The target is an Rrf2 family transcriptional regulator.

Target sequence: MKKITVLSNACQYAIRSILYLGMCSDEEHKIGVKIISEELEVPQPFLAKLLQKLNKSNLVTSTKGPYGGFYLSDENKEKTVWDVLLEIDGSEKFNQCFLGLSKCGDENPCPIHFTVIAFKQKLFKDFKEKTIAEFVVEIQLKGRYISLKSFEILN

Starting binder sequence: SDDIELFRRMREYFDDEEDRRLVSELLAALEDIEENGGDDSEESQEFMEEMEFILAFFNLFYFDDQ

Predicted structure:
């Protein structure tokens, strides 16, 4: 498989961490950075910095102390995957109405160009509109809807 | 081809008939290009790049490659 960079490693790890916490954490079951690091195969020092950034942006919640850790509050769960993407990577690589389609101006675009545009808009719409809570439910119901495996794409 | 098979798998992910129709249109275009021995036109190359991007995005979140 070709190496294609859709999201930064930081963004991928952030999304995976948030979805994992959405499935496995709450105020009574906080999860430490070491456990998240091991489960998702993400380097612990990198993950710790990432989780601090997400906490400052109200995308995860942290509690300090020997029984502390990370979890998703109800408020965190009302955010979207797109909110995570904006915080970590910004929107520029996915920007506006023609993500990846440079030739859909006023010239004679072939009919398939409109199909590509429509499908990409639909594909990204879920990440813009579904809350983290809704994604977690969907993963749990379908079992394999969103993979928690490594996001590293091998060449 | 692997791209055609991956698009067929992706189509099964969608329950909505309009979404499945859109994927089917993309799949038909992929099949046409492959039947013509990999059309070298700029339009076909750009289309193929968009299909690779879509597959990479979908694989990042949705495919189980175990």
């Amino acid at each position: 498989m070709k190496k294609i960079t859709v999201l930064s490693n930081a963004c991928q790890y952030a999304i995976r961490s948030i979805l994992y916490l959405g499935m496995c954490s709450d105020e009574e079951h906080k999860i430490g950075v070491k456990i998240i690091s091991e489960e998702l195969e993400v380097p612990q020092p990198f993950l710790a910095k990432l989780l601090q950034k997400l906490n400052k942006s109200n995308l995860v919640t942290s509690t300090k102390g020997p029984y502390g850790g990370f979890y998703l509050s109800d408020e965190n769960k009302e955010k979207t995957v797109w909110d995570v993407l904006l915080e970590i990577d910004g929107s520029e690589k996915f920007n506006q109405c023609f993500l990846g389609l440079s030739k859909c101006g006023d010239e004679n675009p072939c009919p398939i160009h409109f199909t590509v545009i429509a499908f990409k808009q639909k594909l990204f719409k879920d990440f813009k509109e579904k809350t983290i809570a809704e994604f977690v439910v969907e993963i749990q119901l379908k079992g394999r809807y969103i993979s928690l495996k490594s996001f590293e794409i091998l060449n | 081809s692997d791209d055609i098979e991956l698009f067929r798998r992706m189509r099964e992910y969608f329950d909505d008939e309009e979404d499945r129709r859109l994927v089917s249109e993309l799949l038909a275009a992929l099949e046409d290009i492959e039947e013509n021995g990999g059309d070298d036109s700029e339009e076909s190359q750009e289309f193929m790049e968009e299909m690779e991007f879509i597959l990479a995005f979908f694989n990042l979140f949705y495919f189980d490659d175990q």

All structures and binding effects described here are computed, and none has been measured.

## Mutant 1: F61Q

In the starting binder, F61 on helix 3 rests against target L7, I15 and F127. Swapping it for glutamine reduces predicted binding. No reliable pose emerges, probably because a polar amide is a poor partner for these hydrophobic residues.

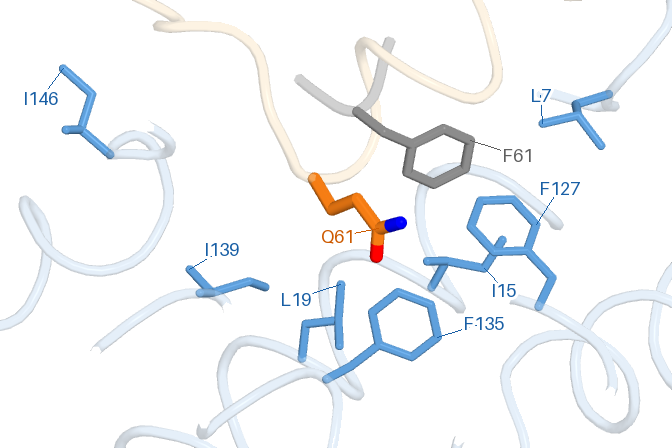
F61Q near target L7, I15 and F127, with the old side chain in gray, the new one in orange and target residues in blue. Here and below, any dashes link polar atoms that lie close in one sampled model; only those that persist from model to model count as bonds in the text.

## Mutant 2: D15V/F61M

F61 is swapped again, together with loop residue D15, which only grazes target K142. Predicted binding is reduced. V15 finds no lasting partner, while M61 keeps target F127 but trades L7 and I15 for L19, V81 and F135. Both swaps at 61 are consistent with a preference for an aromatic ring, although D15V may contribute here.

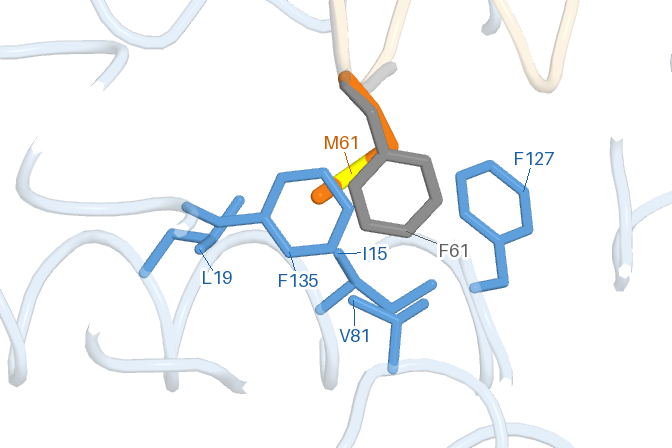
F61M with target I15, L19, V81, F127 and F135, the earlier binder superimposed on the new pose.

## Mutant 3: D64Q

D64, in the binder's C-terminal tail, has no stable contact with the target. With glutamine there, predicted binding is essentially unchanged. Q64 reaches target S147 and binder Q66 meets target Y145, but these peripheral contacts seem to add little. The starting design remains the current lead.

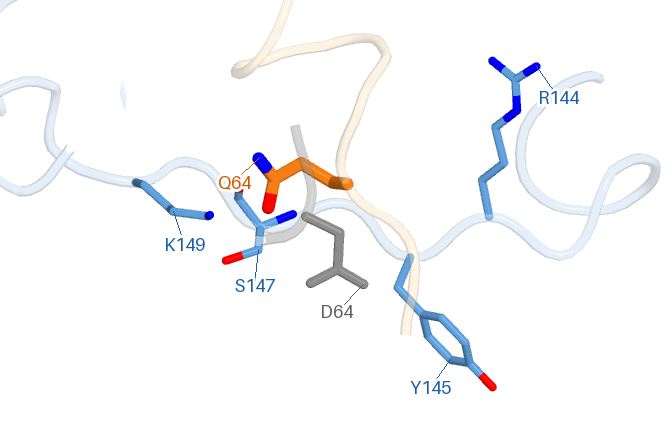
D64Q near target R144, Y145, S147 and K149.

## Mutant 4: E52F/F53M

On helix 3, E52 makes no persistent contact, whereas F53 lies against target V6, K120 and F124. The double swap sharply reduces predicted binding. The complex cannot be placed with confidence, so no contacts show which swap is responsible.

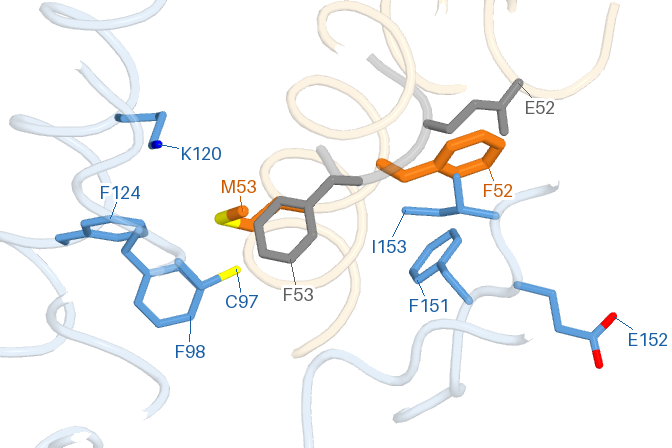
E52F/F53M near target C97, F98, K120 and F124.

## Mutant 5: L26V

From helix 2, L26 touches target I112, T115, V116 and F119. Predicted binding is greatly reduced by valine, and no dependable pose remains. This shorter, β-branched residue probably cannot reach across the patch, and it also favors helices less than leucine does.

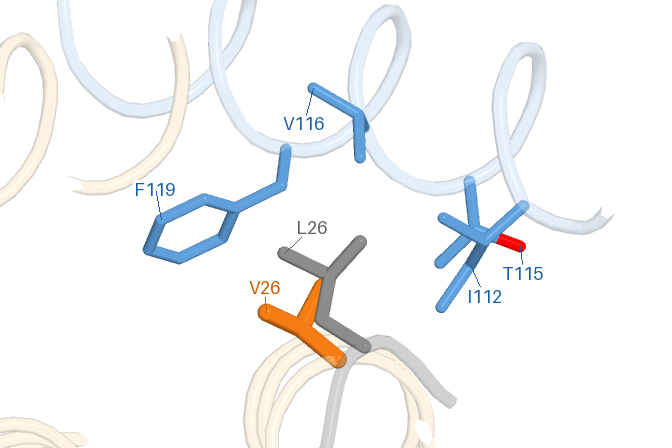
L26V facing target I112, T115, V116 and F119.

## Mutant 6: F14Y

F14, in the loop after helix 1, leans on target F119. Tyrosine improves predicted binding, and this mutant becomes the current lead. Y14 keeps F119 and adds target K122, while neighboring binder Y13 gains a hydrogen bond to target E138 and contact with K142. The hydroxyl plausibly suits a boundary between hydrophobic and charged surface.

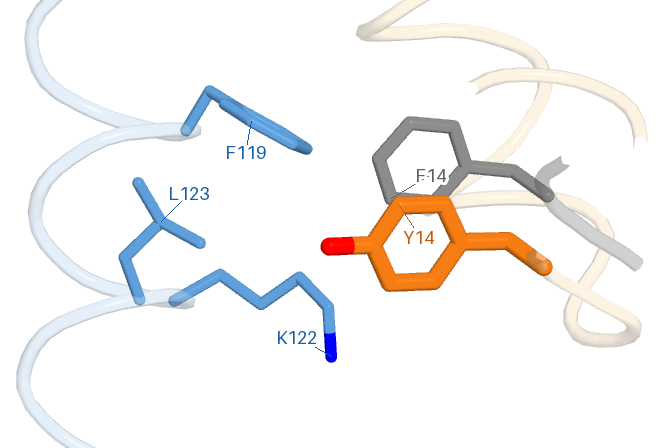
F14Y beside target F119, K122 and L123.

## Mutant 7: D19V/E25Y

Both swaps replace acids on helix 2: D19 forms a salt bridge with target K122, and E25 hydrogen-bonds to target T115. Relative to the current lead, predicted binding is reduced. V19 touches target F119 and K122, and Y25 still meets T115, but both polar bonds are gone. The added packing apparently fails to compensate, though the two losses cannot be separated.

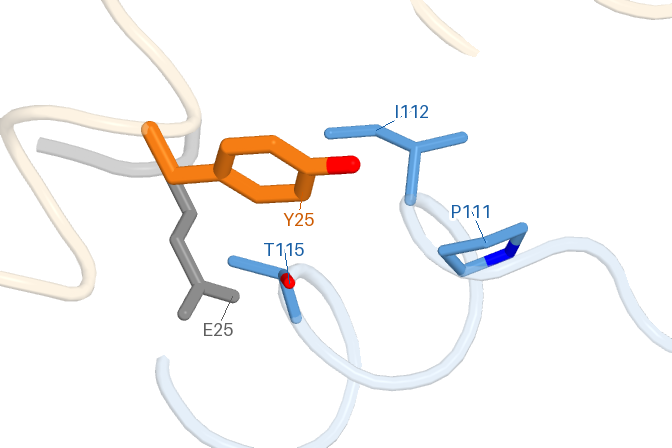
E25Y near target P111, I112 and T115.

## Mutant 8: F58Y

F58 sits on helix 3 without a regular target partner. The swap leaves predicted binding about the same and is not kept. Y58 is equally unengaged, so its hydroxyl likely has little to act on.

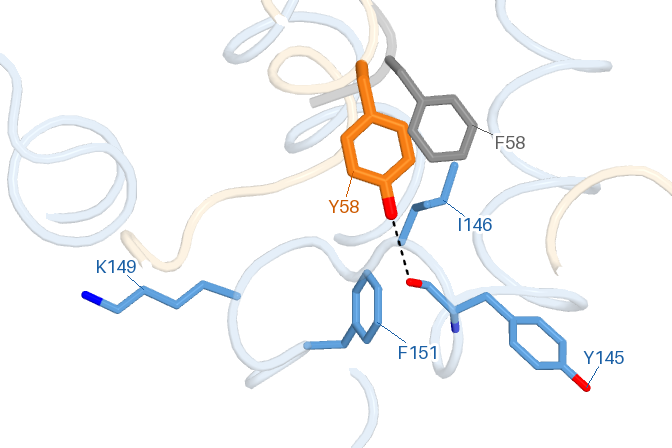
F58Y with target Y145, I146, K149 and F151.

## Mutant 9: V23F

V23 on helix 2 is one of several binder residues surrounding target F119. Phenylalanine brings a large reduction in predicted binding. F23 still touches F119 and binder F58 joins it, but binder M10 and L22 lose their hold on that ring. The bulkier side chain appears to crowd a closely fitted cluster.

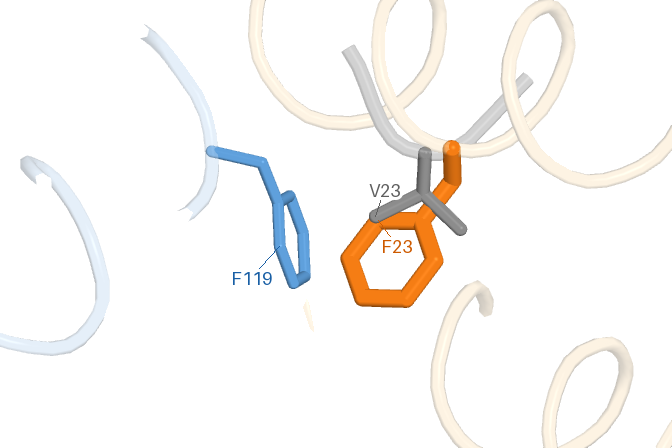
V23F next to target F119.

## Mutant 10: L26M/A56H

In the current lead, L26 contacts target T115, V116 and F119, while A56 on helix 3 has no consistent partner. Predicted binding is improved, and both swaps are carried forward. M26 retains V116 and F119, and H56 reaches target V6, L7 and Q12, hydrogen-bonding to the L7 backbone. Histidine may supply a new anchor while methionine offers the reach that valine lacked, but neither swap is tested alone.

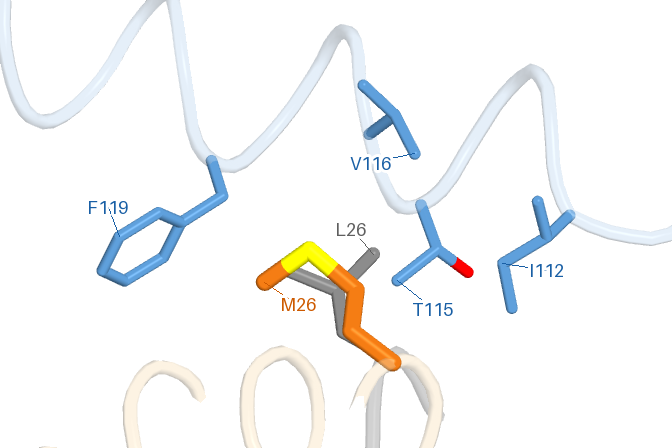
L26M facing target I112, T115, V116 and F119.

## Mutant 11: F53Q

F53 now lies against target I4, C97, F98 and K120. Glutamine in its place improves predicted binding and joins the current lead. Q53 keeps I4 and forms hydrogen bonds to target K120 and the T5 backbone. The site seems to reward an amide that can satisfy these polar groups, which neither phenylalanine nor the earlier methionine provides.

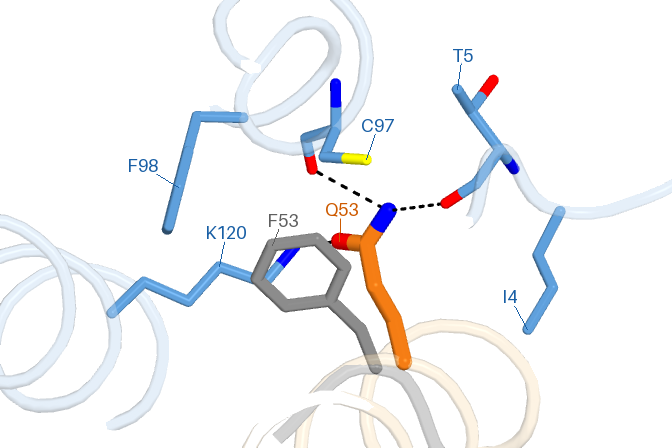
F53Q among target I4, T5, C97, F98 and K120.

## Mutant 12: E52S/I54E

Binder E52 still has no steady partner, while I54 nestles against target F119 and K120. For this pair, predicted binding is severely reduced. No credible pose is obtained. Placing a charge against F119 is the likelier cause, although serine could also weaken helix 3.

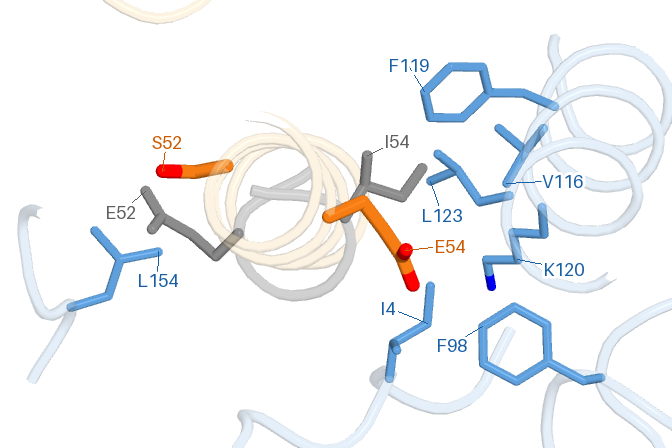
E52S/I54E near target I4, V116, F119, K120 and L123.

## Mutant 13: D19S/D65P

D19 holds the salt bridge to target K122, and tail residue D65 hydrogen-bonds to target S147 and S150. Predicted binding is much reduced. The binder shifts, with S19 merely touching K122 and P65 moving to target M23. Binder D16 picks up a salt bridge to K122, but binder Y14 loses that lysine. Removing polar anchors at two separate sites probably unsettles the pose, with each swap's share unknown.

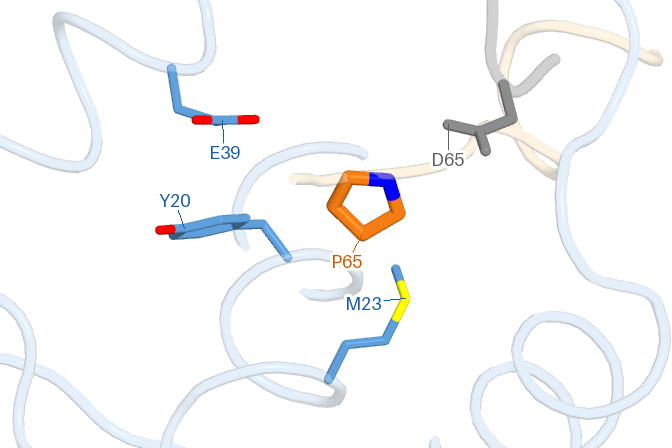
D65P near target Y20, M23 and E39, with the earlier binder superimposed on the new pose.

## Mutant 14: F57Y

F57 on helix 3 sits among target L7, C97 and F127. Adding a hydroxyl strongly reduces predicted binding. Y57 contacts target L7, F94 and F127 and hydrogen-bonds to the T5 backbone, while binder Q53 loses its own bond there. Binder L60 also parts from target F127, and binder F61 from target L123. The hydroxyl seems to displace an existing bond and disturb the surrounding packing.

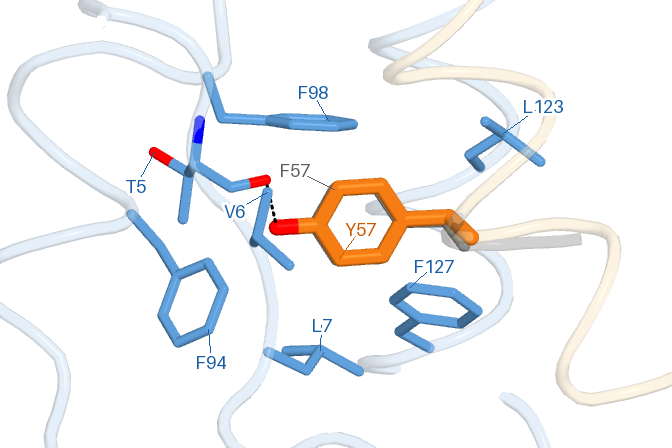
F57Y among target T5, L7, F94 and F127.

## Mutant 15: E49D

E49 on helix 3 touches target I4. No clear change in predicted binding follows, and the current lead stands. D49 preserves both the charge and the contact, suggesting that side-chain length matters little here.

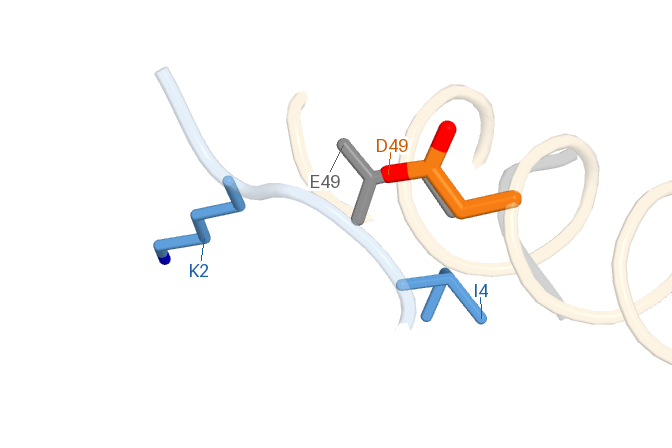
E49D beside target K2 and I4.

## Mutant 16: Y13F

Y13 on helix 1 lies against target K142. Removing its hydroxyl reduces predicted binding. F13 touches target E138, I139 and K142 and makes a backbone hydrogen bond to K142, yet binder L60 and F61 lose target F127 and L123, respectively. The hydroxyl, which bonds to E138 in some earlier models, may help position the binder, but the local contacts do not explain the loss.

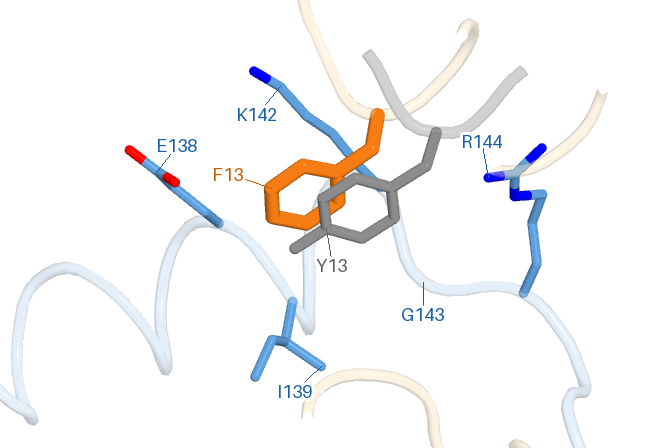
Y13F near target E138, I139 and K142.

## What the predictions favor

The best design is mutant 11, which carries F14Y/L26M/F53Q/A56H. Its interface is modelled with confidence, and its predicted binding is greatly improved over the start.

Final binder sequence: SDDIELFRRMREYYDDEEDRRLVSEMLAALEDIEENGGDDSEESQEFMEEMEQILHFFNLFYFDDQ

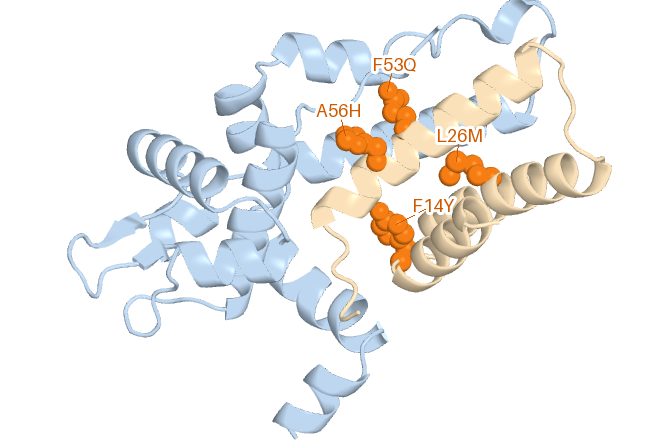
The final complex, with the target in pale blue, the binder in pale orange and side chains that differ from the start as orange spheres.

The predictions favor two hydrophobic clusters bordered by polar contacts. Around target V116 and F119, binder M10, Y14, L22, V23, M26 and I54 provide the packing, with a compact side chain preferred at 23 and a longer nonpolar one at 26. Along target L7, I15 and F127, binder F57, L60 and F61 form the second cluster, with phenylalanine preferred at 57 and 61.

At the borders, the models favor tyrosine at binder positions 13 and 14 and glutamine at 53. The best design also uses H56 to bond to the target's backbone and keeps the acids D19, E25 and D65, although the evidence for these comes from paired swaps. The tested changes at 49, 58 and 64 make little difference. The predictions argue against extra bulk at 23, a short branched residue at 26, polar groups at 57 or 61, and probably a charge at 54.